User: The target is a MoaF-like domain-containing protein from Bacteroidota: MKKVIFIIMILTTIISCKNQNESKDELTEMEKGRPKETVSLSGKSFEYNYGDYVYEVNFKSETTLHWKCVKGNEKGREADETYSKQKLNNYTLFISWVEEDGLGVSQVINLKNNTVNTFLKIGKEIIPIAGTIHELQKLDE

The starting nanobody is: EVQLVESGGGLVQAGESLRLSCAASGSIDHLLLMGWYRQPPGKQREGVAAINFLDLTRYAESVKGRFAISKANAKNTVYLQMNSLRPEDTAVYYCKVWHGNDDYWGQGTQVTVSS

Computed backbone of the complex, before any changes:
């Protein structure tokens, strides 16, 4: 009698733990499938590295950013911009703005692959540039 | 108030060289997109060369390998080095600067290439 009860209790415990683990694992997999970096750029800074030209970009809000050229022909130039965005998926944003000098900027940033693809519009000219994008630490103001 | 001052035109013989300059002043405080255009006698104005703030250049096919565009950002000046000139290069040459959603044109400088 005690041995049979012990076996039944073990079997019940195993079944209960398995069901909890399967349910927990399934929810965990669903949550892990969502890229964390898709929600907002606000409050974050990034390095845009196009090779010969490098920019630091601080997304001050959902509609404003500050950029600074840290390498290239316009090193030391910086400005605030009002930008628009479209979310293409959980890790890809399509962003655009127009600068005071008339330069148009449209770019796709992919935070999963760390890529940036940009069209610069200067009058009737459209210039493609491409590079990498990496988030900067908060202390890197 | 934007001013573009072109210089360097003149009369030369075929095979010779000229260097054109275009200095921008006024409210243009940096060079974003600059170019040279030309108007041959009795023809429409046509693009010759362009350079942007990234130093990317473009040329008309008829001038590739003979002409070179460059700029000096500290002087707000764009240049056109014209080598191996031909009679077909005879035209009024204009610089153009694009800034603030507007096109600005120089007054034009005559280049005449005699055979």
């Amino acid at each position: 009698m005690k041995k049979v009860i012990f076996i039944i209790m073990i079997l019940t415990t195993i079944i209960s733990c398995k069901n909890q683990n399967e349910s927990k694992d399934e929810l965990t997999e669903m949550e892990k499938g969502r890229p964390k970096e898709t929600v907002s750029l606000s409050g974050k800074s990034f390095e845009y590295n196009y090779g010969d030209y490098v920019y630091e970009v601080n997304f001050k809000s959902e509609t404003t950013l500050h950029w600074k050229c840290v390498k290239g022909n316009e090193k030391g130039r910086e400005a605030d911009e009002t930008y628009s965005k479209q979310k293409l998926n959980n890790y890809t944003l399509f962003i655009s703005w127009v600068e005071e000098d008339g330069l148009g900027v449209s770019q796709v940033i992919n935070l999963k692959n760390n890529t940036v693809n940009t069209f610069l519009k200067i009058g009737k000219e459209i210039i493609p540039i491409a590079g990498t994008i990496h988030e900067l630490q908060k202390l890197d103001e | 108030e934007v001013q573009l001052v072109e210089s360097g035109g003149g009369l030369v013989q075929a095979g010779e060289s000229l260097r054109l300059s275009c200095a921008a002043s006024g409210s243009i405080d940096h060079l974003l997109l600059m170019g040279w255009y030309r108007q041959p006698p009795g023809k429409q104005r046509e693009g010759v060369a362009a350079i942007n703030f990234l130093d990317l250049t473009r040329y008309a096919e008829s001038v590739k390998g003979r002409f070179a565009i460059s700029k000096a950002n500290a002087k707000n000046t764009v240049y056109l080095q014209m080598n191996s000139l031909r009679p077909e290069d005879t035209a009024v040459y204009y610089c153009k600067v694009w800034h603030g959603n507007d096109d600005y044109w120089g007054q034009g400088t005559q280049v005449t290439v005699s055979s």

How does it sit?

Reply: Numbering runs sequentially along each chain. The nanobody's CDR1 reaches target Arg77, Asp101 and Leu103. CDR2 meets target Tyr53, Asn73 and Glu125, CDR3 lies against target Asp101 and Gly123, and all three loops touch target Ile122. Every structure and outcome here is a prediction from modelling, not a measurement.

User: What about phenylalanine in place of the nanobody's Asn52, and glutamine in place of Gly100?

Reply: Asn52 grazes target Ile122 and Ile127, while Gly100 makes a backbone hydrogen bond with target Asp101. The modelled interface improves, and this mutant becomes the working design. Phe52 packs against both isoleucines and target Glu125; Gln100 rests on Asp101 without the backbone bond. Covering hydrophobic surface plausibly helps, though neither substitution is isolated.

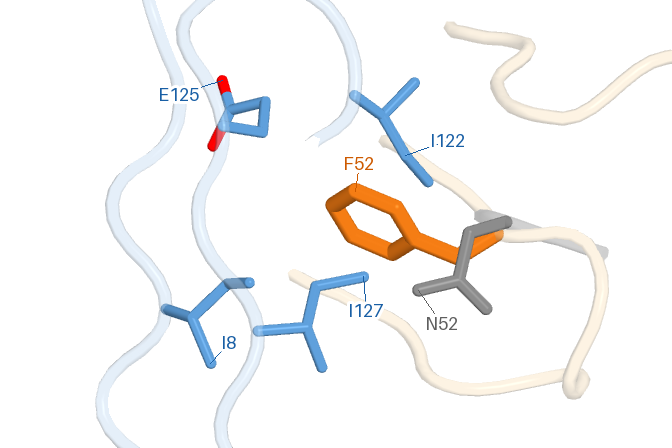
Phenylalanine in place of Asn52 near target Ile122, Glu125 and Ile127, with the old side chain gray, the new orange and target residues blue. Dashes in these pictures mark polar contacts in a single prediction; a bond that most other predictions lack is treated as absent in the text.

User: And arginine in place of His30?

Reply: His30 packs and hydrogen-bonds with target Arg77. Predicted affinity increases, so Arg30 is kept. It forms salt bridges with target Glu74, Glu99 and Asp101, which probably outweigh the nearby positive charge of Arg77. Nanobody Asp29 now pairs with Arg77, though it also approaches the like-charged Asp101.

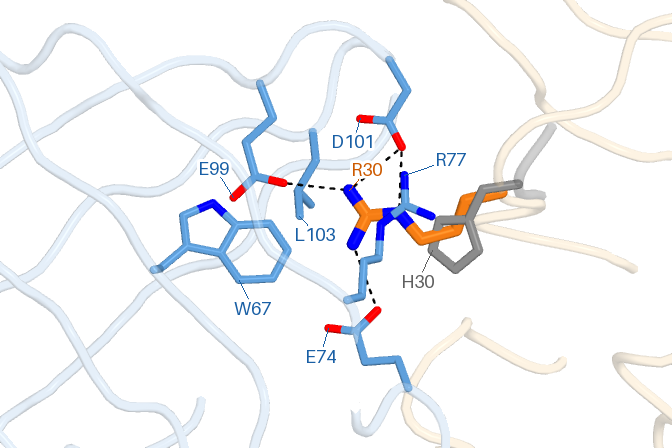
Arginine in place of His30, with target Glu74, Arg77, Glu99 and Asp101.

User: Leucine in place of Phe53, with glutamate in place of Asn101?

Reply: Phe53 contacts target Glu74, Leu103, Leu120 and Ile122, and its backbone bonds to target Asn73. Asn101 brushes target Asp101 and Gly102. Predicted affinity holds level, and neither is adopted. Leu53 sits loosely and Glu101 meets Gly102. Nanobody Leu54 loses a backbone bond but reaches target Tyr55 and Ile129, perhaps compensating.

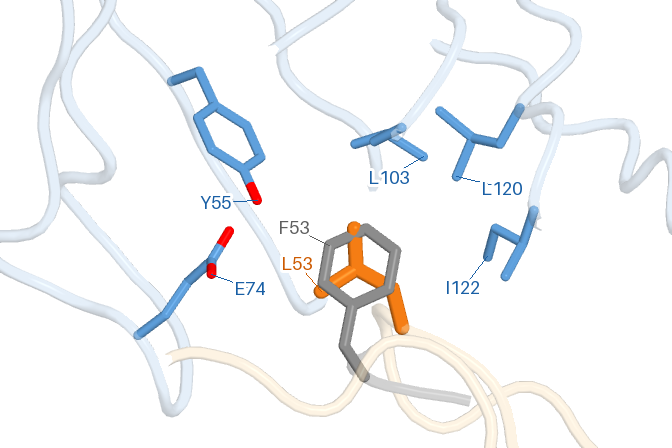
Leucine in place of Phe53, with target Glu74, Leu103, Leu120 and Ile122.

User: Tyrosine, methionine, glutamate and lysine in place of Arg30, Phe53, Leu54 and Arg58, respectively?

Reply: Arg30 and Phe53 sit as described, Leu54 lies against target Tyr53, and Arg58 pairs with target Glu125. The modelled interface deteriorates sharply. No reliable pose emerges, so new contacts cannot be read. Losing Arg30's salt bridges and charging a hydrophobic position are both plausible causes.

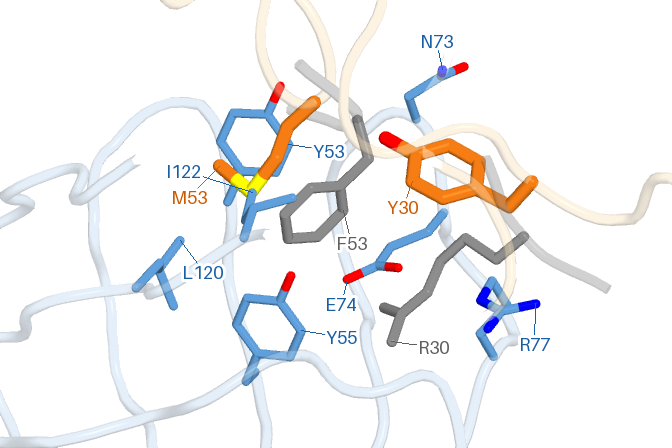
Tyrosine and methionine in place of Arg30 and Phe53, with target Glu74, Arg77 and Ile122.

User: Valine, glutamine, tyrosine and glutamate in place of Leu56, Arg58, Trp98 and Asn101?

Reply: Leu56 skims target Ile127 and Ile129, and Trp98 covers target Gly102, Ile122 and Gly123. Arg58 pairs with target Glu125, and Asn101 brushes target Gly102. Predicted affinity increases, and all four enter the working design. Val56 settles on Ile127, Tyr98 retains Ile122 and Gly123, and Glu101 meets Gly102, while Gln58 gives up the salt bridge. A closer fit may explain the gain, but credit cannot be divided.

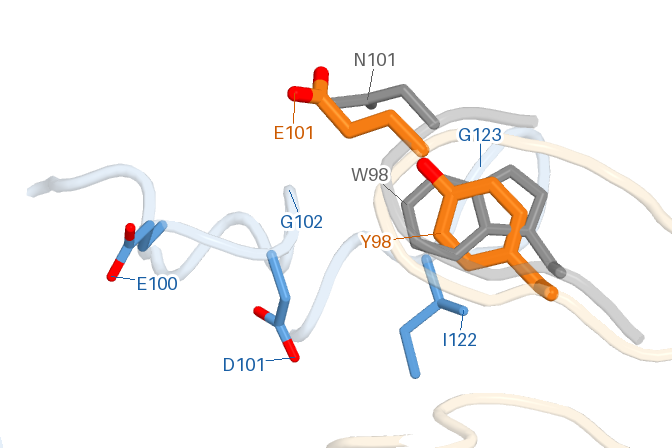
Tyrosine and glutamate in place of Trp98 and Asn101, with target Gly102, Ile122 and Gly123.

User: Lysine in place of Arg30, and glycine in place of Gln58?

Reply: Arg30 engages the target's acidic cluster; Gln58 only grazes target Glu125 and Ile127. Here predicted affinity decreases greatly. Lys30 reaches target Glu74 and Asp101 but misses Glu99, and Gly58 has no stable contact. Arginine's broader charged group may span the cluster better, or glycine may loosen CDR2.

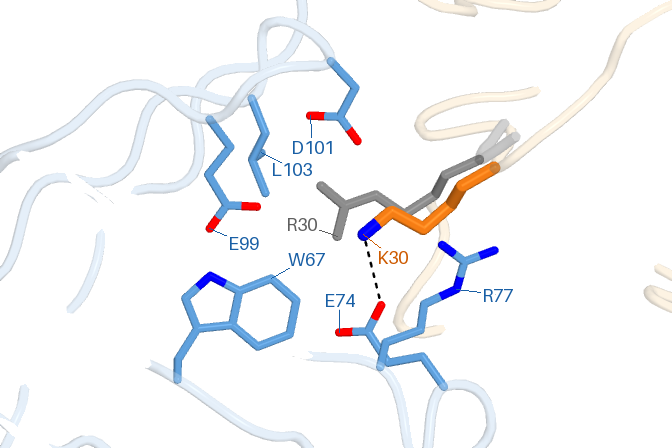
Lysine in place of Arg30, with target Glu74, Glu99 and Asp101.

User: Arginine in place of His99, alone?

Reply: His99 has no lasting contact with the target in the working design. The modelled interface deteriorates severely. Arg99 makes no lasting contact either, so the contacts leave this unexplained; an effect on CDR3's shape is one possibility.

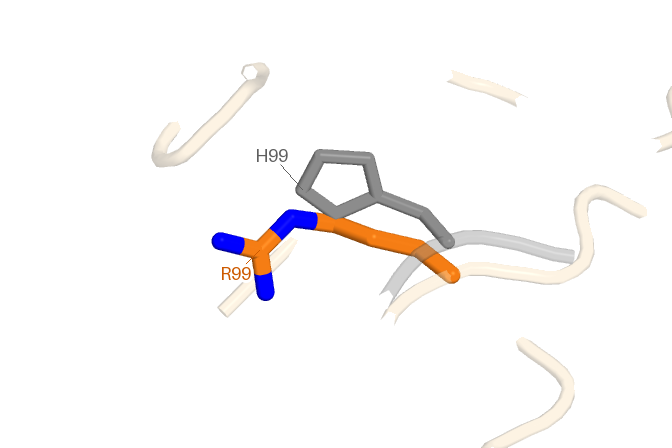
Arginine in place of His99, with no target residue near enough to draw.

User: What does leucine in place of Phe53 do by itself?

Reply: Phe53 still spans target Glu74, Leu103, Leu120 and Ile122. Predicted affinity is essentially unchanged, so phenylalanine stays. Leu53 keeps only Leu103, but nanobody Leu54 gains target Tyr50 and Tyr55, suggesting an even trade between neighbours.

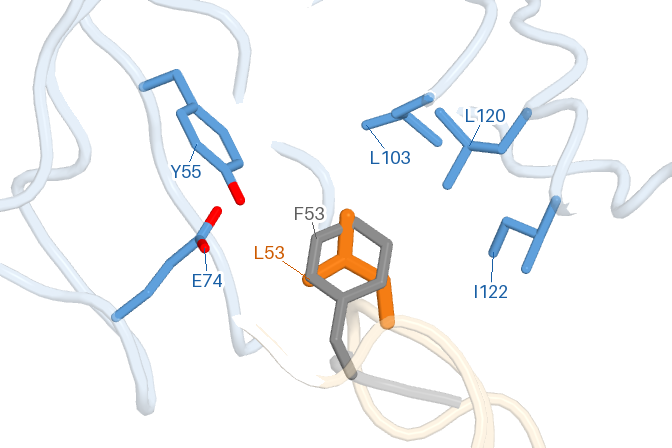
Leucine in place of Phe53, with target Tyr55, Leu103 and Ile122.

User: Arginine, methionine, glycine and tyrosine in place of Leu32, Phe52, Phe53 and Gln100?

Reply: Leu32 contacts target Asp101, Leu103 and Ile122, both phenylalanines also touch Ile122, and Gln100 rests on Asp101. There is a large decrease in predicted affinity. Arg32 bridges to target Glu99 and Asp101, while nanobody Arg30 loses Asp101. Tyr100 adds target Glu100, but Met52 leaves Ile122 and Gly53 hardly touches it. The new salt bridges apparently cannot replace the lost packing.

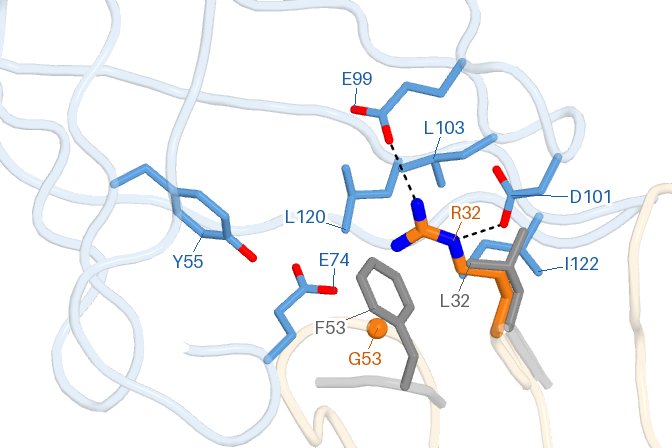
Arginine and glycine in place of Leu32 and Phe53, with target Glu99, Asp101, Leu103 and Ile122.

User: Glutamate, valine, histidine and valine in place of Asp29, Leu32, Leu33 and Leu54?

Reply: On the target, Asp29 pairs with Arg77, Leu32 spans Asp101, Leu103 and Ile122, Leu33 skims Ile122 and Glu125, and Leu54 packs and backbone-bonds with Tyr53. The modelled interface deteriorates markedly. Glu29 keeps the salt bridge and His33 packs more closely, but Val32 retains only Ile122. Val54 adds target Leu120 while losing the backbone bond. Either shorter side chain could contribute.

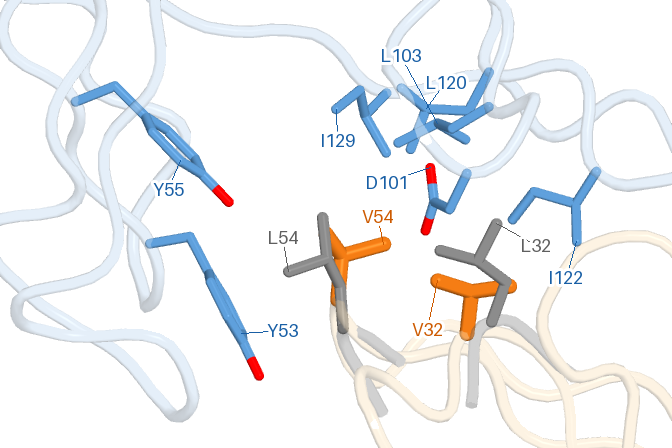
Valines in place of Leu54 and Leu32, with target Tyr53, Leu103, Leu120 and Ile122.

User: Phenylalanine in place of Leu33, and serine in place of Leu54?

Reply: Leu33 lightly touches target Ile122 and Glu125; Leu54 lies against target Tyr53. Predicted affinity decreases. Phe33 leans on Glu125, and Ser54 scarcely reaches Tyr53. A small polar side chain probably covers that aromatic ring poorly, although Phe33 may share the blame.

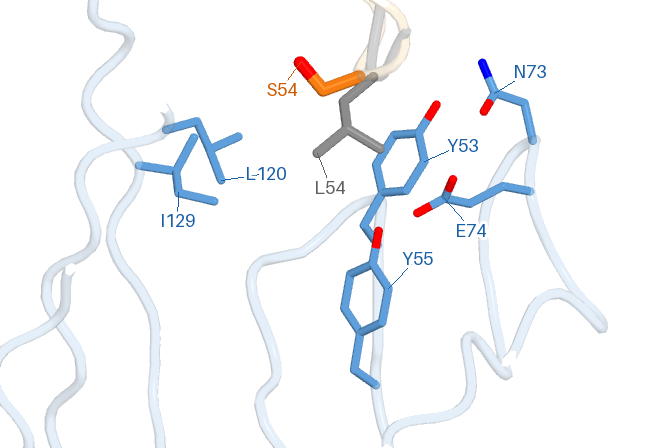
Serine in place of Leu54, with target Tyr53 and Tyr55.

User: Threonine, leucine, threonine and arginine in place of Ile28, Phe53, Val56 and Gln58?

Reply: Ile28 has no steady contact, Phe53 covers the patch around target Leu103, Val56 meets target Ile127, and Gln58 grazes target Glu125. The modelled interface is about as good as before, and none is retained. Thr28 stays clear, Leu53 holds Leu103, and Thr56 keeps Ile127. Arg58 restores the Glu125 salt bridge without a net gain, suggesting that this pairing is optional.

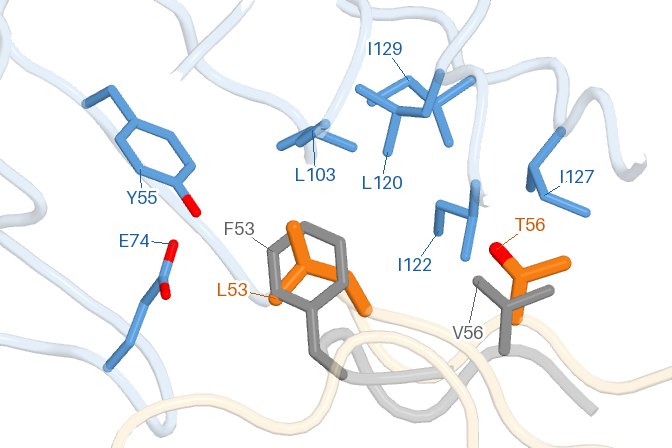
Leucine and threonine in place of Phe53 and Val56, with target Leu103 and Ile127.

User: Serine, alanine, glutamate and leucine in place of Arg30, Leu32, Phe52 and Glu101?

Reply: Arg30 binds into the modelled acidic cluster, Leu32 and Phe52 flank target Ile122, and Glu101 touches target Gly102. Predicted affinity decreases steeply, with no trustworthy pose. Removing charge pairing and hydrophobic packing together probably leaves too little to position the nanobody.

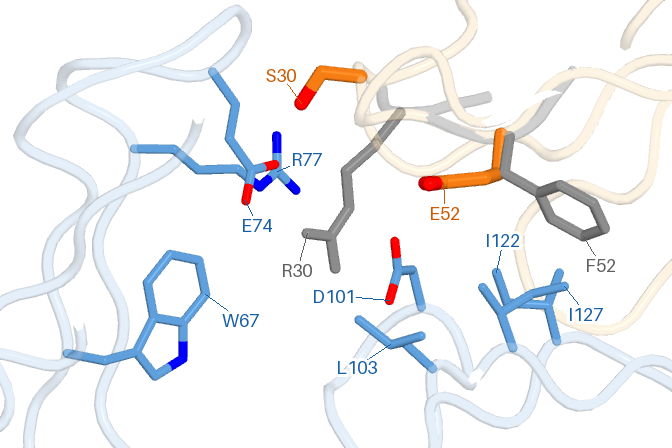
Serine and glutamate in place of Arg30 and Phe52, overlaid on the earlier pose, with target Glu74, Asp101, Ile122 and Ile127.

User: Methionine in place of Leu33, with leucine in place of Phe53?

Reply: Leu33 skims target Ile122 and Glu125, and Phe53 covers the patch around target Leu103. The modelled interface improves, making this the working design. Leu53 holds Leu103, and nanobody Leu54 again gains target Tyr50 and Tyr55. Since Leu53 alone is neutral, Met33 seems to matter, by itself or in combination. It only brushes Ile122, so its contacts do not show why.

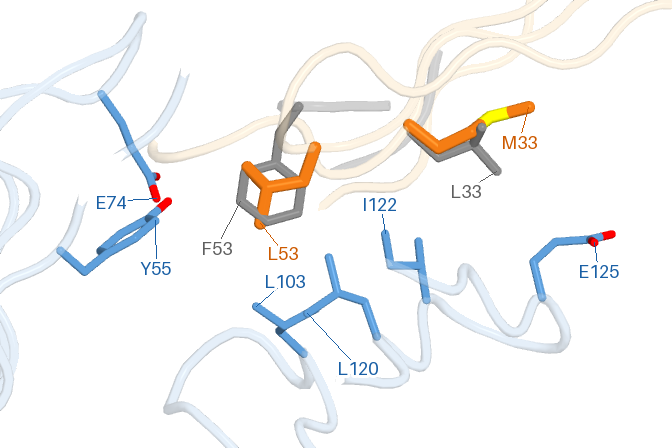
Leucine and methionine in place of Phe53 and Leu33, with target Leu103, Ile122 and Glu125.

User: Valine in place of Leu32, and methionine in place of Leu54?

Reply: Leu32 spans target Asp101, Leu103 and Ile122; Leu54 contacts target Tyr50, Tyr53 and Tyr55. This time predicted affinity decreases. Met54 keeps the tyrosines and adds target Ile129, but Val32 again retains only Ile122, and nanobody Leu53 loses Leu103. Uncovering Leu103 is the likelier cause, though it is not isolated.

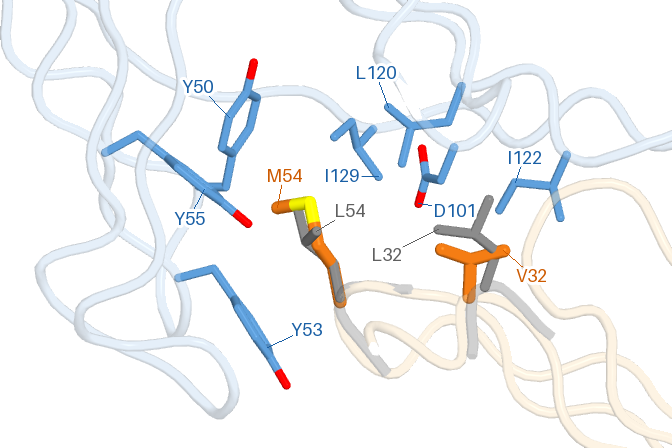
Methionine and valine in place of Leu54 and Leu32, with target Tyr50, Tyr53, Tyr55 and Ile122.

User: Which design is best overall?

Reply: The working design with Met33 and Leu53, which has a confidently modelled interface and far higher predicted affinity than the start: EVQLVESGGGLVQAGESLRLSCAASGSIDRLLMMGWYRQPPGKQREGVAAIFLLDVTQYAESVKGRFAISKANAKNTVYLQMNSLRPEDTAVYYCKVYHQEDDYWGQGTQVTVSS

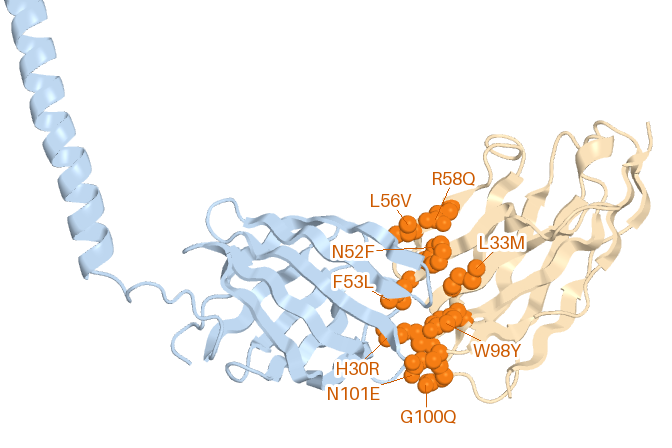
The final complex, with the target pale blue, the nanobody pale orange and side chains differing from the start as orange spheres.

User: What does this target want from a binder?

Reply: The predictions favor arginine at nanobody position 30 for target Glu74, Glu99 and Asp101, with an acidic residue at 29 facing target Arg77. They also favor broad hydrophobic coverage: Leu32 on target Leu103 and Ile122, Phe52 on target Ile122 and Ile127, and Leu54 against the target's tyrosines. Position 53 accepts phenylalanine or leucine, the latter doing best alongside Met33. Nanobody Val56, Tyr98, Gln100 and Glu101 complete the interface.

They disfavor arginine at 99 and, on evidence from combined substitutions, replacing Arg30, shortening Leu32, putting glycine at 53 or 58, or making 52 or 54 polar or charged.